Which mutations help a nanobody grip a bacterial SpoVG family protein?

The target is a SpoVG family protein from an Eisenbacteria bacterium, and the chain modeled here may be just one domain of it. Proteins of this family are best known as bacterial regulators, several of which bind nucleic acids.

Target sequence: MKITEIRMFLCDDTKLKATLSLTLEDQFVIKGIKVIEGRQGLFLAMPSRRKEDGTYEDICHPVNKETRDYFEQTVLEHYKERREGRGSGNRRPSEDDHSSPAPPA

The site is mostly a run of strands from K34 to D58, edged by a loop at K15 and L16 and by a helix carrying R68 and E72. It is a mixed surface: F43, L44, A45, M46 and Y56 offer greasy or aromatic contact, K15, K34, R39, R50 and R68 are positive, and E57, D58 and E72 are negative.

The binder is a nanobody, numbered straight along the chain rather than in an antibody scheme. Every structure and every binding outcome below is a computed estimate, and none of it has been tested at the bench.

Starting binder: EVQLVESGGGLVQPGGSLRLSCAASGGTDDIYIMGWFRQAPGKEREFVAAIIWVDGDAAYADSVKGRFTISADNSKNTAYLQMNSLKPEDTAVYYCAKYLWGKYSDWGQGTLVTVSS

Backbone model:
């Protein structure tokens, strides 16, 4: 199962560094993945929901270590590139443009 | 692996209050969701409360809503469970655990709460 696209939105929070979606095999999209600052560096959290009983659970998640490592390595490399490529500083992106082209169906 | 250590348990009368702590230390693992669970003798472990560490969003079992409050102090790597208006049915060993990658893990050893007159 290969990651074929990452759409990432950087955040200005001390703990929450980005939100993103992953496209798998050019066929399936997972939205709501988060890049989070932990004690030993950055890590991923999968999208989760609050159940009726009050607990949280992941909507989807890797089921083995190799896939978890692949997801983290791939996403965190992308985060580093986005961070370095945008330059650090007081940059503010324009938020008023809603006309992003839709991908072909 | 993160090490979670619960504290603050004890004996308290009905109507009383306790504050439990779950201190996170050691390891390389990171915390996204922290949950409190409890297990009374002869019963299954049951959910009590959970908090999303990064934003403070919290959820509660119906049996404790309005009486218990979960919080987190990131500067101390500690989550708290404030338990008010305690009842005999709250008597249990209370455990904390982290949730990431679809499962609760790194369970603490538990702290005993006894609510009895």
């Amino acid at each position: 199962m290969k990651i074929t696209e990452i759409r990432m939105f950087l955040c200005d929070d001390t703990k929450l560094k980005a939100t993103l979606s992953l496209t798998l095999e050019d066929q399936f999209v997972i939205k709501g993945i988060k890049v989070i600052e932990g004690r030993q560096g950055l890590f991923l959290a999968m999208p989760s929901r609050r159940k009726e009983d009050g607990t949280y659970e992941d909507i989807c998640h890797p089921v083995n270590k190799e896939t978890r490592d692949y997801f983290e390595q791939t996403v965190l490399e992308h985060y580093k590139e986005r961070r370095e490529g945008r330059g650090s500083g007081n940059r503010r992106p324009s938020e008023d443009d809603h006309s992003s082209p839709a991908p072909p169906a | 692996e993160v090490q979670l250590v619960e504290s603050g348990g004890g004996l308290v009368q009905p109507g009383g209050s306790l504050r439990l702590s779950c201190a996170a230390s050691g390891g390389t693992d990171d915390i996204y969701i922290m949950g409190w669970f409890r297990q009374a003798p002869g019963k299954e472990r049951e959910f009590v409360a959970a908090i999303i560490w990064v934003d403070g969003d919290a959820a509660y079992a119906d049996s404790v809503k309005g009486r218990f409050t979960i919080s987190a102090d990131n500067s101390k790597n500690t989550a708290y469970l404030q338990m008010n208006s305690l009842k005999p049915e709250d008597t249990a060993v209370y455990y904390c655990a982290k949730y990431l990658w679809g499962k609760y893990s790194d369970w603490g050893q538990g702290t005993l709460v006894t609510v009895s007159s």

Each mutant is built on the best design so far, which I'll call the baseline.

The first mutant is I33R, in CDR1. I33 packs against the target's Y56. I33R likely disfavors complex formation, so the baseline stays as it was. The model finds no reliable placement for the arginine. My guess is that a long charged chain is a poor swap for a compact greasy one against an aromatic ring.

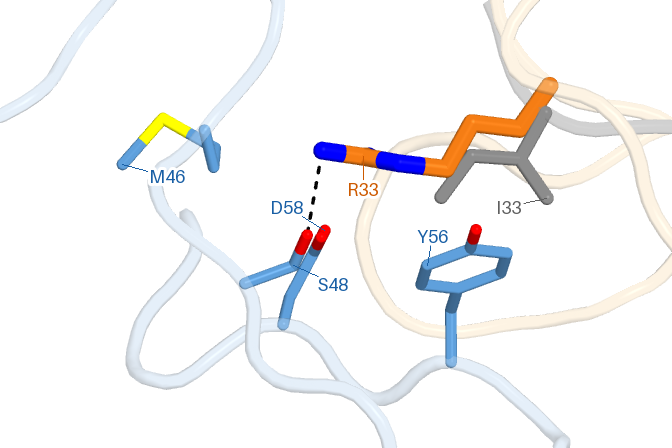
I33R up close, with the old side chain in gray, the new one in orange and the target's M46, S48, Y56 and D58 in blue. The close-ups each come from a single predicted structure, whose polar contacts are dashed; the discussion ignores those that don't recur across predictions.

Next is A58T in CDR2. A58 hydrogen-bonds to the target's R50 through its own backbone. Predicted binding for A58T is likely equal to that of the baseline, which doesn't change. T58 keeps the same backbone bond, while Y32 loses its packing on K34. A contact made by the backbone probably cares little about this side chain.

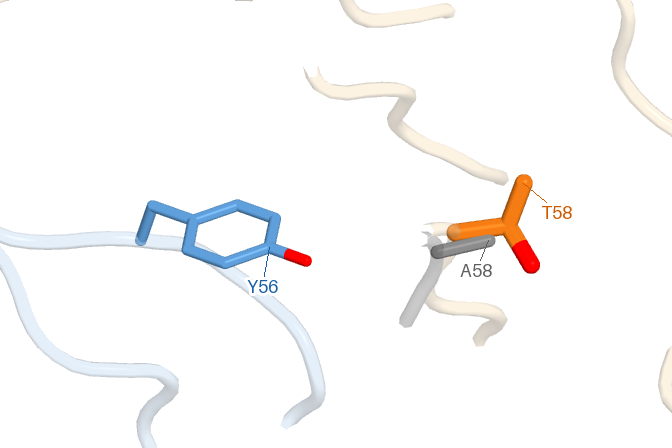
A58T beside the target's Y56.

The next mutant pairs D29S with A58T. D29, in CDR1, only grazes the target's R39, and A58 makes the backbone bond just described. In our computational screen, the pair is predicted to strengthen binding, so S29 and T58 both join the baseline. S29 now packs on R39, and V54 picks up L16. Since A58T alone did nothing noticeable, the gain seems to come from D29S, perhaps because a small neutral side chain can sit closer here.

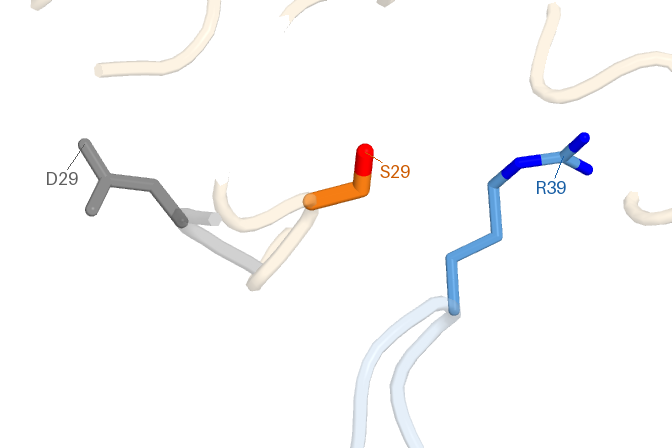
D29S next to the target's R39.

Now I31L together with G102S. I31 in CDR1 has a marginal contact with F43, and G102 in CDR3 hydrogen-bonds to D58 through its backbone. In terms of predicted binding, the pair is a big step backward from the baseline, and neither mutation is kept. This happens even though S102 adds hydrogen bonds to D58 and H61. Elsewhere, V54 lets go of K15 and L16, and W101 loses a backbone bond to D58. Adding a side chain where glycine had none may disturb the loop, but the pair doesn't show which mutation is to blame.

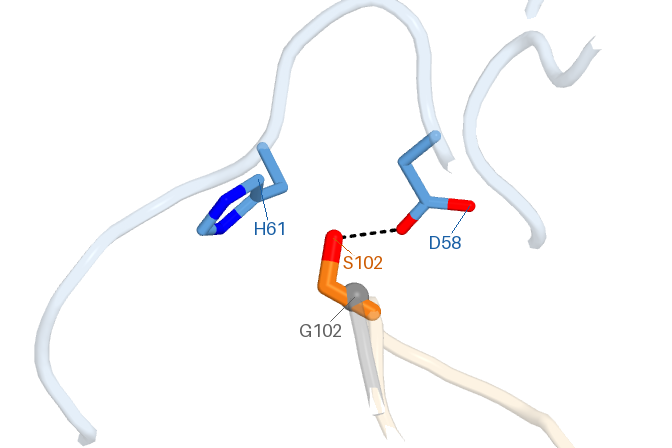
G102S near the target's D58 and H61.

Y99F plus Y104L changes two CDR3 tyrosines. Y99 packs on E57 and D58 and its side chain hydrogen-bonds to the backbone of D58, while Y104 lightly touches T55 and Y56. Note: the pair is expected to weaken the complex with the target, and by a lot, so the baseline holds. F99 swings its packing to Y56, L104 has no lasting contact, and D57 loses its bond to Y56. Phenylalanine lacks the hydroxyl, which probably accounts for the lost bond at 99, though the two effects can't be separated.

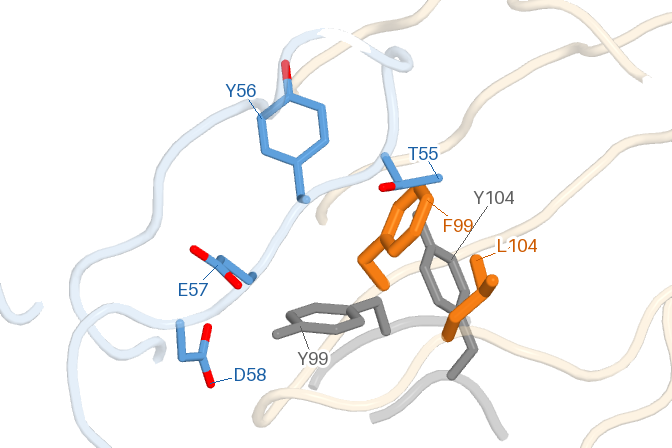
Y99F and Y104L with the target's T55, Y56, E57 and D58.

V54Y is a CDR2 mutation. V54 packs on K15, L16 and I36. For the V54Y variant, the interface with the target is predicted to bind better, and Y54 enters the baseline. Y54 keeps all three contacts and adds K34, and Y32 gains a hydrogen bond to S48, although W101 loses its backbone bond to D58. The larger aromatic side chain likely just covers more of this greasy and positive patch.

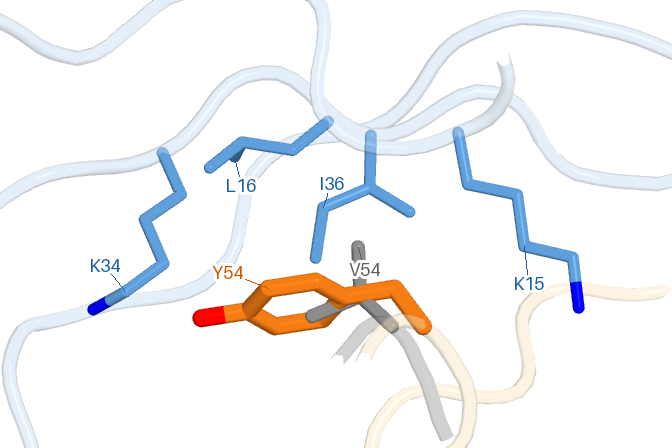
V54Y against the target's K15, L16, K34 and I36.

D57L and L100V come together. D57 in CDR2 hydrogen-bonds to Y56, and L100 in CDR3 packs on F43 and A45. This double mutant likely disfavors complex formation, strongly, and the baseline stands. Neither new side chain settles into a dependable position. Leucine can't replace the hydrogen bond at 57, and valine is shorter than leucine at 100; either could matter.

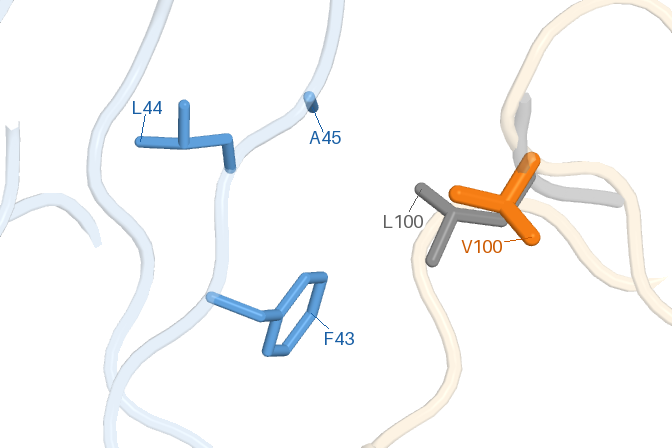
L100V by the target's F43, L44 and A45.

Y32R goes into CDR1. Y32 packs on I36, F43 and A45 and hydrogen-bonds to S48. Predicted binding for Y32R is likely much worse than that of the baseline, so Y32 remains. That is puzzling, because R32 still packs on F43 and A45, bonds to S48 and the backbone of M46, and forms a salt bridge with D58. It does lose I36, and L100 loses A45, but the contacts don't really explain so large a drop.

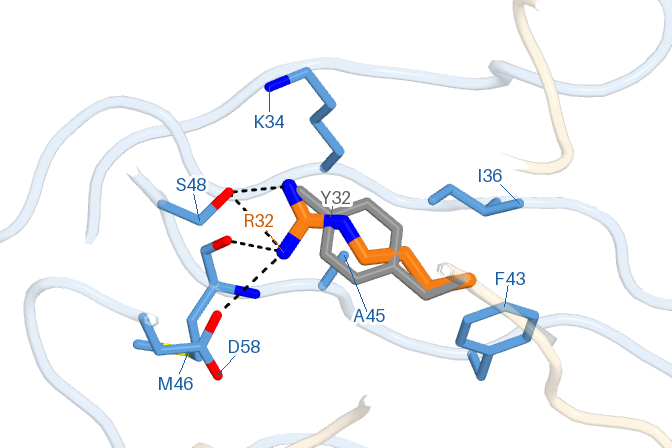
Y32R among the target's K34, I36, F43, A45, M46, S48 and D58.

Y99N tests position 99 by itself. Y99 still packs on E57 and D58 and bonds to the backbone of D58. In our computational screen, Y99N is predicted to weaken binding severely, and the baseline is unchanged. The asparagine has no trustworthy placement. It is polar but much smaller and not aromatic, so it probably can't supply the tyrosine's packing.

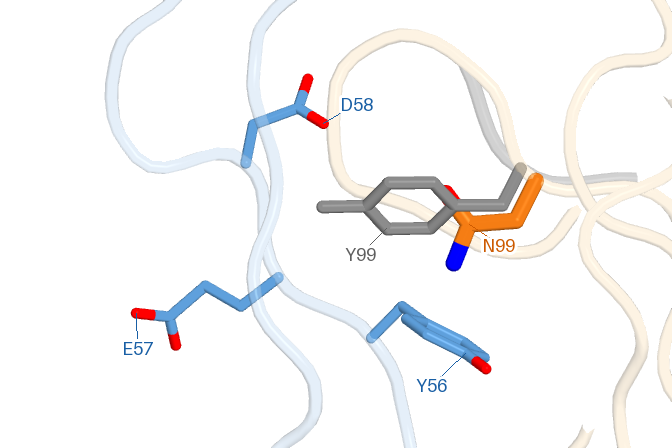
Y99N near the target's Y56, E57 and D58.

Y32F and Y99D are tried together, with both tyrosines making the contacts already given. In terms of predicted binding, the pair is a long step backward from the baseline, which stays put. Neither residue is placed with confidence. An aspartate at 99 would put a negative charge beside the target's E57 and D58, which likely repels. What Y32F adds to the damage can't be told from this.

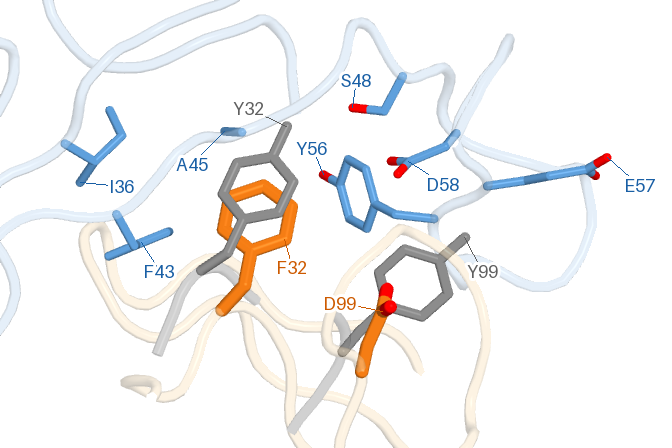
Y32F and Y99D with the target's I36, F43, A45, S48, Y56, E57 and D58.

T28N sits early in CDR1, where T28 just brushes Q40. Note: T28N is expected to leave the complex with the target about unchanged, and it isn't carried forward. N28 brushes Q40 in the same way. Neighboring D30 picks up packing on G38 and hydrogen bonds to the backbone of R39 and Q40, yet these bring no visible benefit.

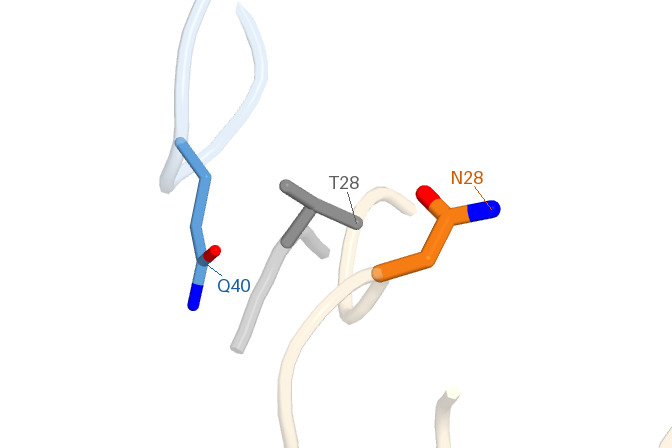
T28N beside the target's Q40.

W101S removes the big CDR3 aromatic, which packs on L44, M46, P62, R68 and E72. For the W101S variant, the interface with the target is predicted to bind far worse, so W101 stays. The serine has no reliable pose. It is probably too small and too polar to cover that much surface.

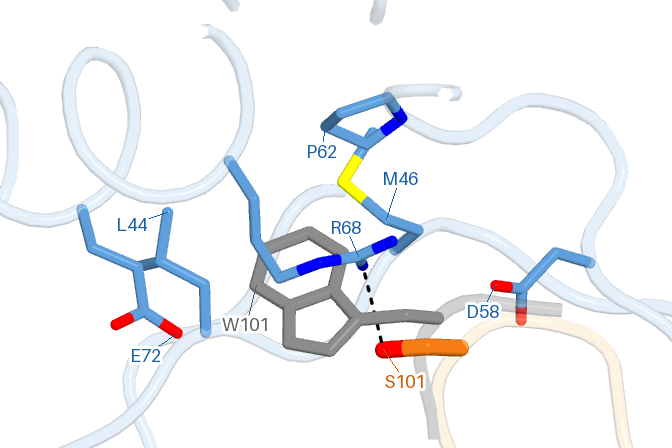
W101S facing the target's L44, M46, D58, P62, R68 and E72.

T28N returns with L100Q. T28 brushes Q40, and L100 packs on F43 and A45. This pair likely leaves complex formation roughly unaffected, and neither mutation is kept. Q100 gives up the greasy packing for a side-chain hydrogen bond to the backbone of L44, N28 makes a backbone bond to Q40, and D30 gains the same contacts as with T28N alone. The trade at 100 may simply balance out.

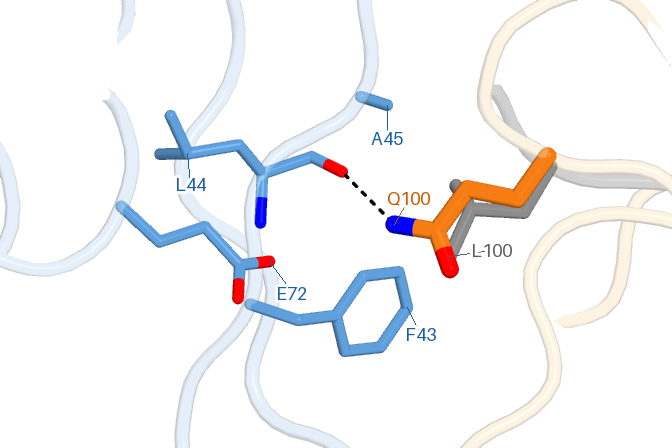
L100Q with the target's F43, L44, A45 and E72.

S29L is combined with L100V. S29 lies lightly against G38, R39 and Q40, and L100 packs on F43 and A45. Predicted binding for the pair is likely much worse than that of the baseline, which is retained. Neither residue finds a steady pose. A bulky greasy chain at 29 may suit this polar edge badly, but L100V could equally be at fault.

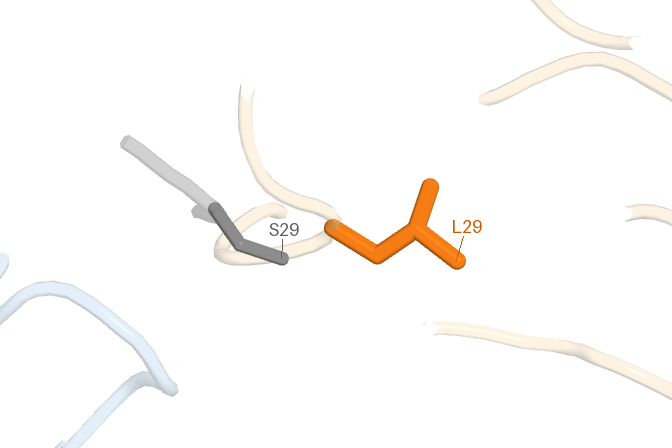
S29L, with no target residue close enough to be drawn.

T28N now comes with D30N. T28 brushes Q40, and D30 packs on F43. In our computational screen, the pair is predicted to strengthen binding, so N28 and N30 become part of the baseline. N30 packs on G38, Q40 and F43, and its side chain hydrogen-bonds to the backbone of R39, Q40 and G41. T28N alone was neutral, so D30N appears to make the difference, perhaps because a neutral amide suits this exposed backbone better than a charged acid.

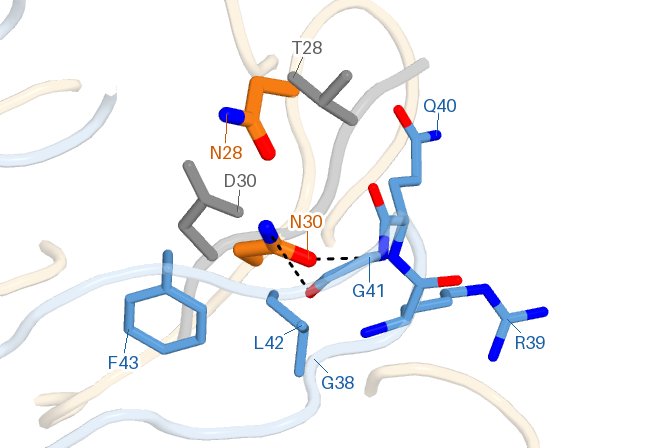
T28N and D30N along the target's G38, R39, Q40, G41, L42 and F43.

K103E flips a charge in CDR3, at a residue with no steady contact. In terms of predicted binding, K103E is neither a clear gain nor a loss relative to the baseline, and K103 stays. E103 comes only lightly against R68. Opposite charges should attract, but so slight a contact probably adds little.

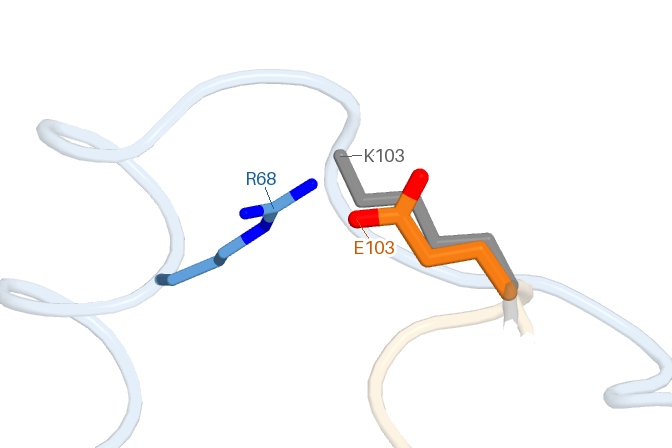
K103E near the target's R68.

L100Q is next, alone. L100 packs on F43 and A45. Note: L100Q is expected to leave the complex with the target about unchanged, so L100 remains. Q100 again swaps that packing for a bond to the backbone of L44, and W101 gains a backbone bond to D58. Gains and losses seem to cancel, as before.

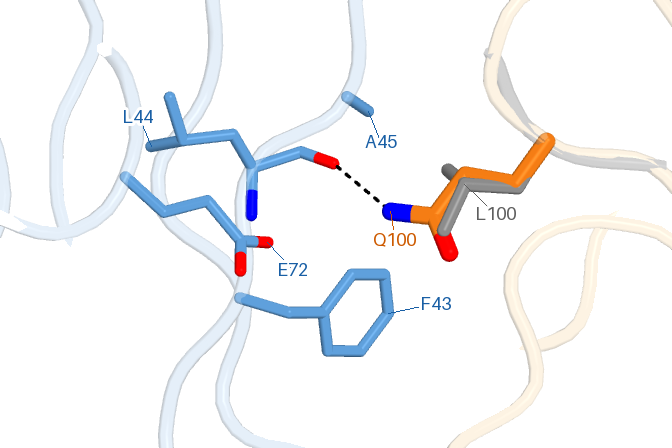
L100Q by the target's F43, L44, A45 and E72.

Y32R and L100Q are then made together. Y32 packs on I36, F43 and A45 and bonds to S48; L100 packs on F43 and A45. For this double mutant, the interface with the target is predicted to bind better, and R32 and Q100 enter the baseline. R32 packs on F43 and A45, bonds to the backbone of M46 and forms a salt bridge with D58, while Q100 bonds to the backbone of L44. The opposite charges of R32 and D58 probably help. Still, Y32R alone failed badly when D30 and L100 were present, so its value seems to depend on its surroundings.

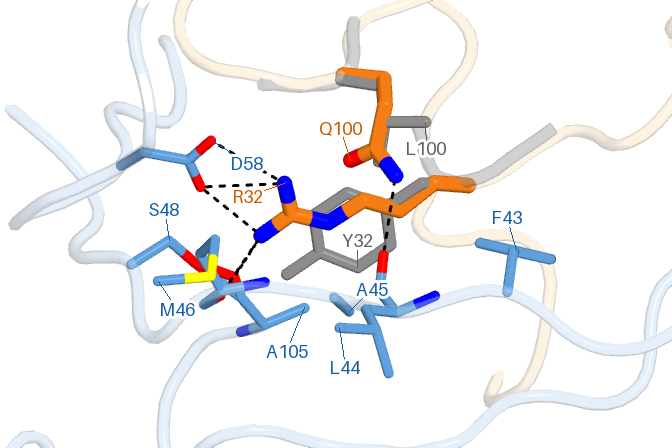
Y32R and L100Q with the target's F43, L44, A45, M46, S48, D58 and A105.

That mutant is the best design overall, predicted to be far better than the start. It carries T28N, D29S, D30N, Y32R, V54Y, A58T and L100Q.

Best binder: EVQLVESGGGLVQPGGSLRLSCAASGGNSNIRIMGWFRQAPGKEREFVAAIIWYDGDTAYADSVKGRFTISADNSKNTAYLQMNSLKPEDTAVYYCAKYQWGKYSDWGQGTLVTVSS

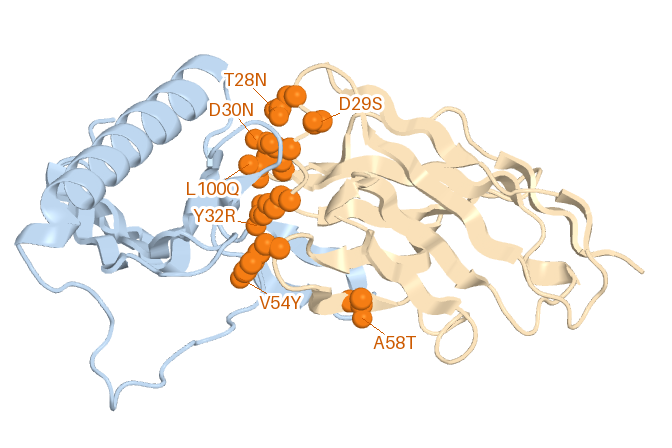
The whole final complex, with the target in pale blue, the binder in pale orange and the side chains that differ from the start as orange spheres.

So what does this target want? The predictions favor a large aromatic at 101, lying across L44, M46, P62, R68 and E72, and a tyrosine at 99, which offers both a ring and a hydroxyl beside E57 and D58. They favor a greasy residue at 33 against Y56, and a tyrosine at 54 over K15, L16, K34 and I36. Along the G38 to G41 stretch they prefer small or neutral polar side chains, serine at 29 and asparagine at 30.

Position 32 depends on context: arginine looks good alongside Q100 and N30, and poor without them. Position 100 accepts leucine or glutamine, while valine appears only in pairs that did badly. Positions 28, 58 and 103 are tolerant of the changes tried.

What to avoid is a charge at 33, or shrinking 99 or 101. Be wary, too, of losing D57 or G102, though each was changed only alongside another mutation, so those warnings are weaker. And don't just count contacts: several mutants here gain hydrogen bonds and are still predicted to bind no better, or much worse.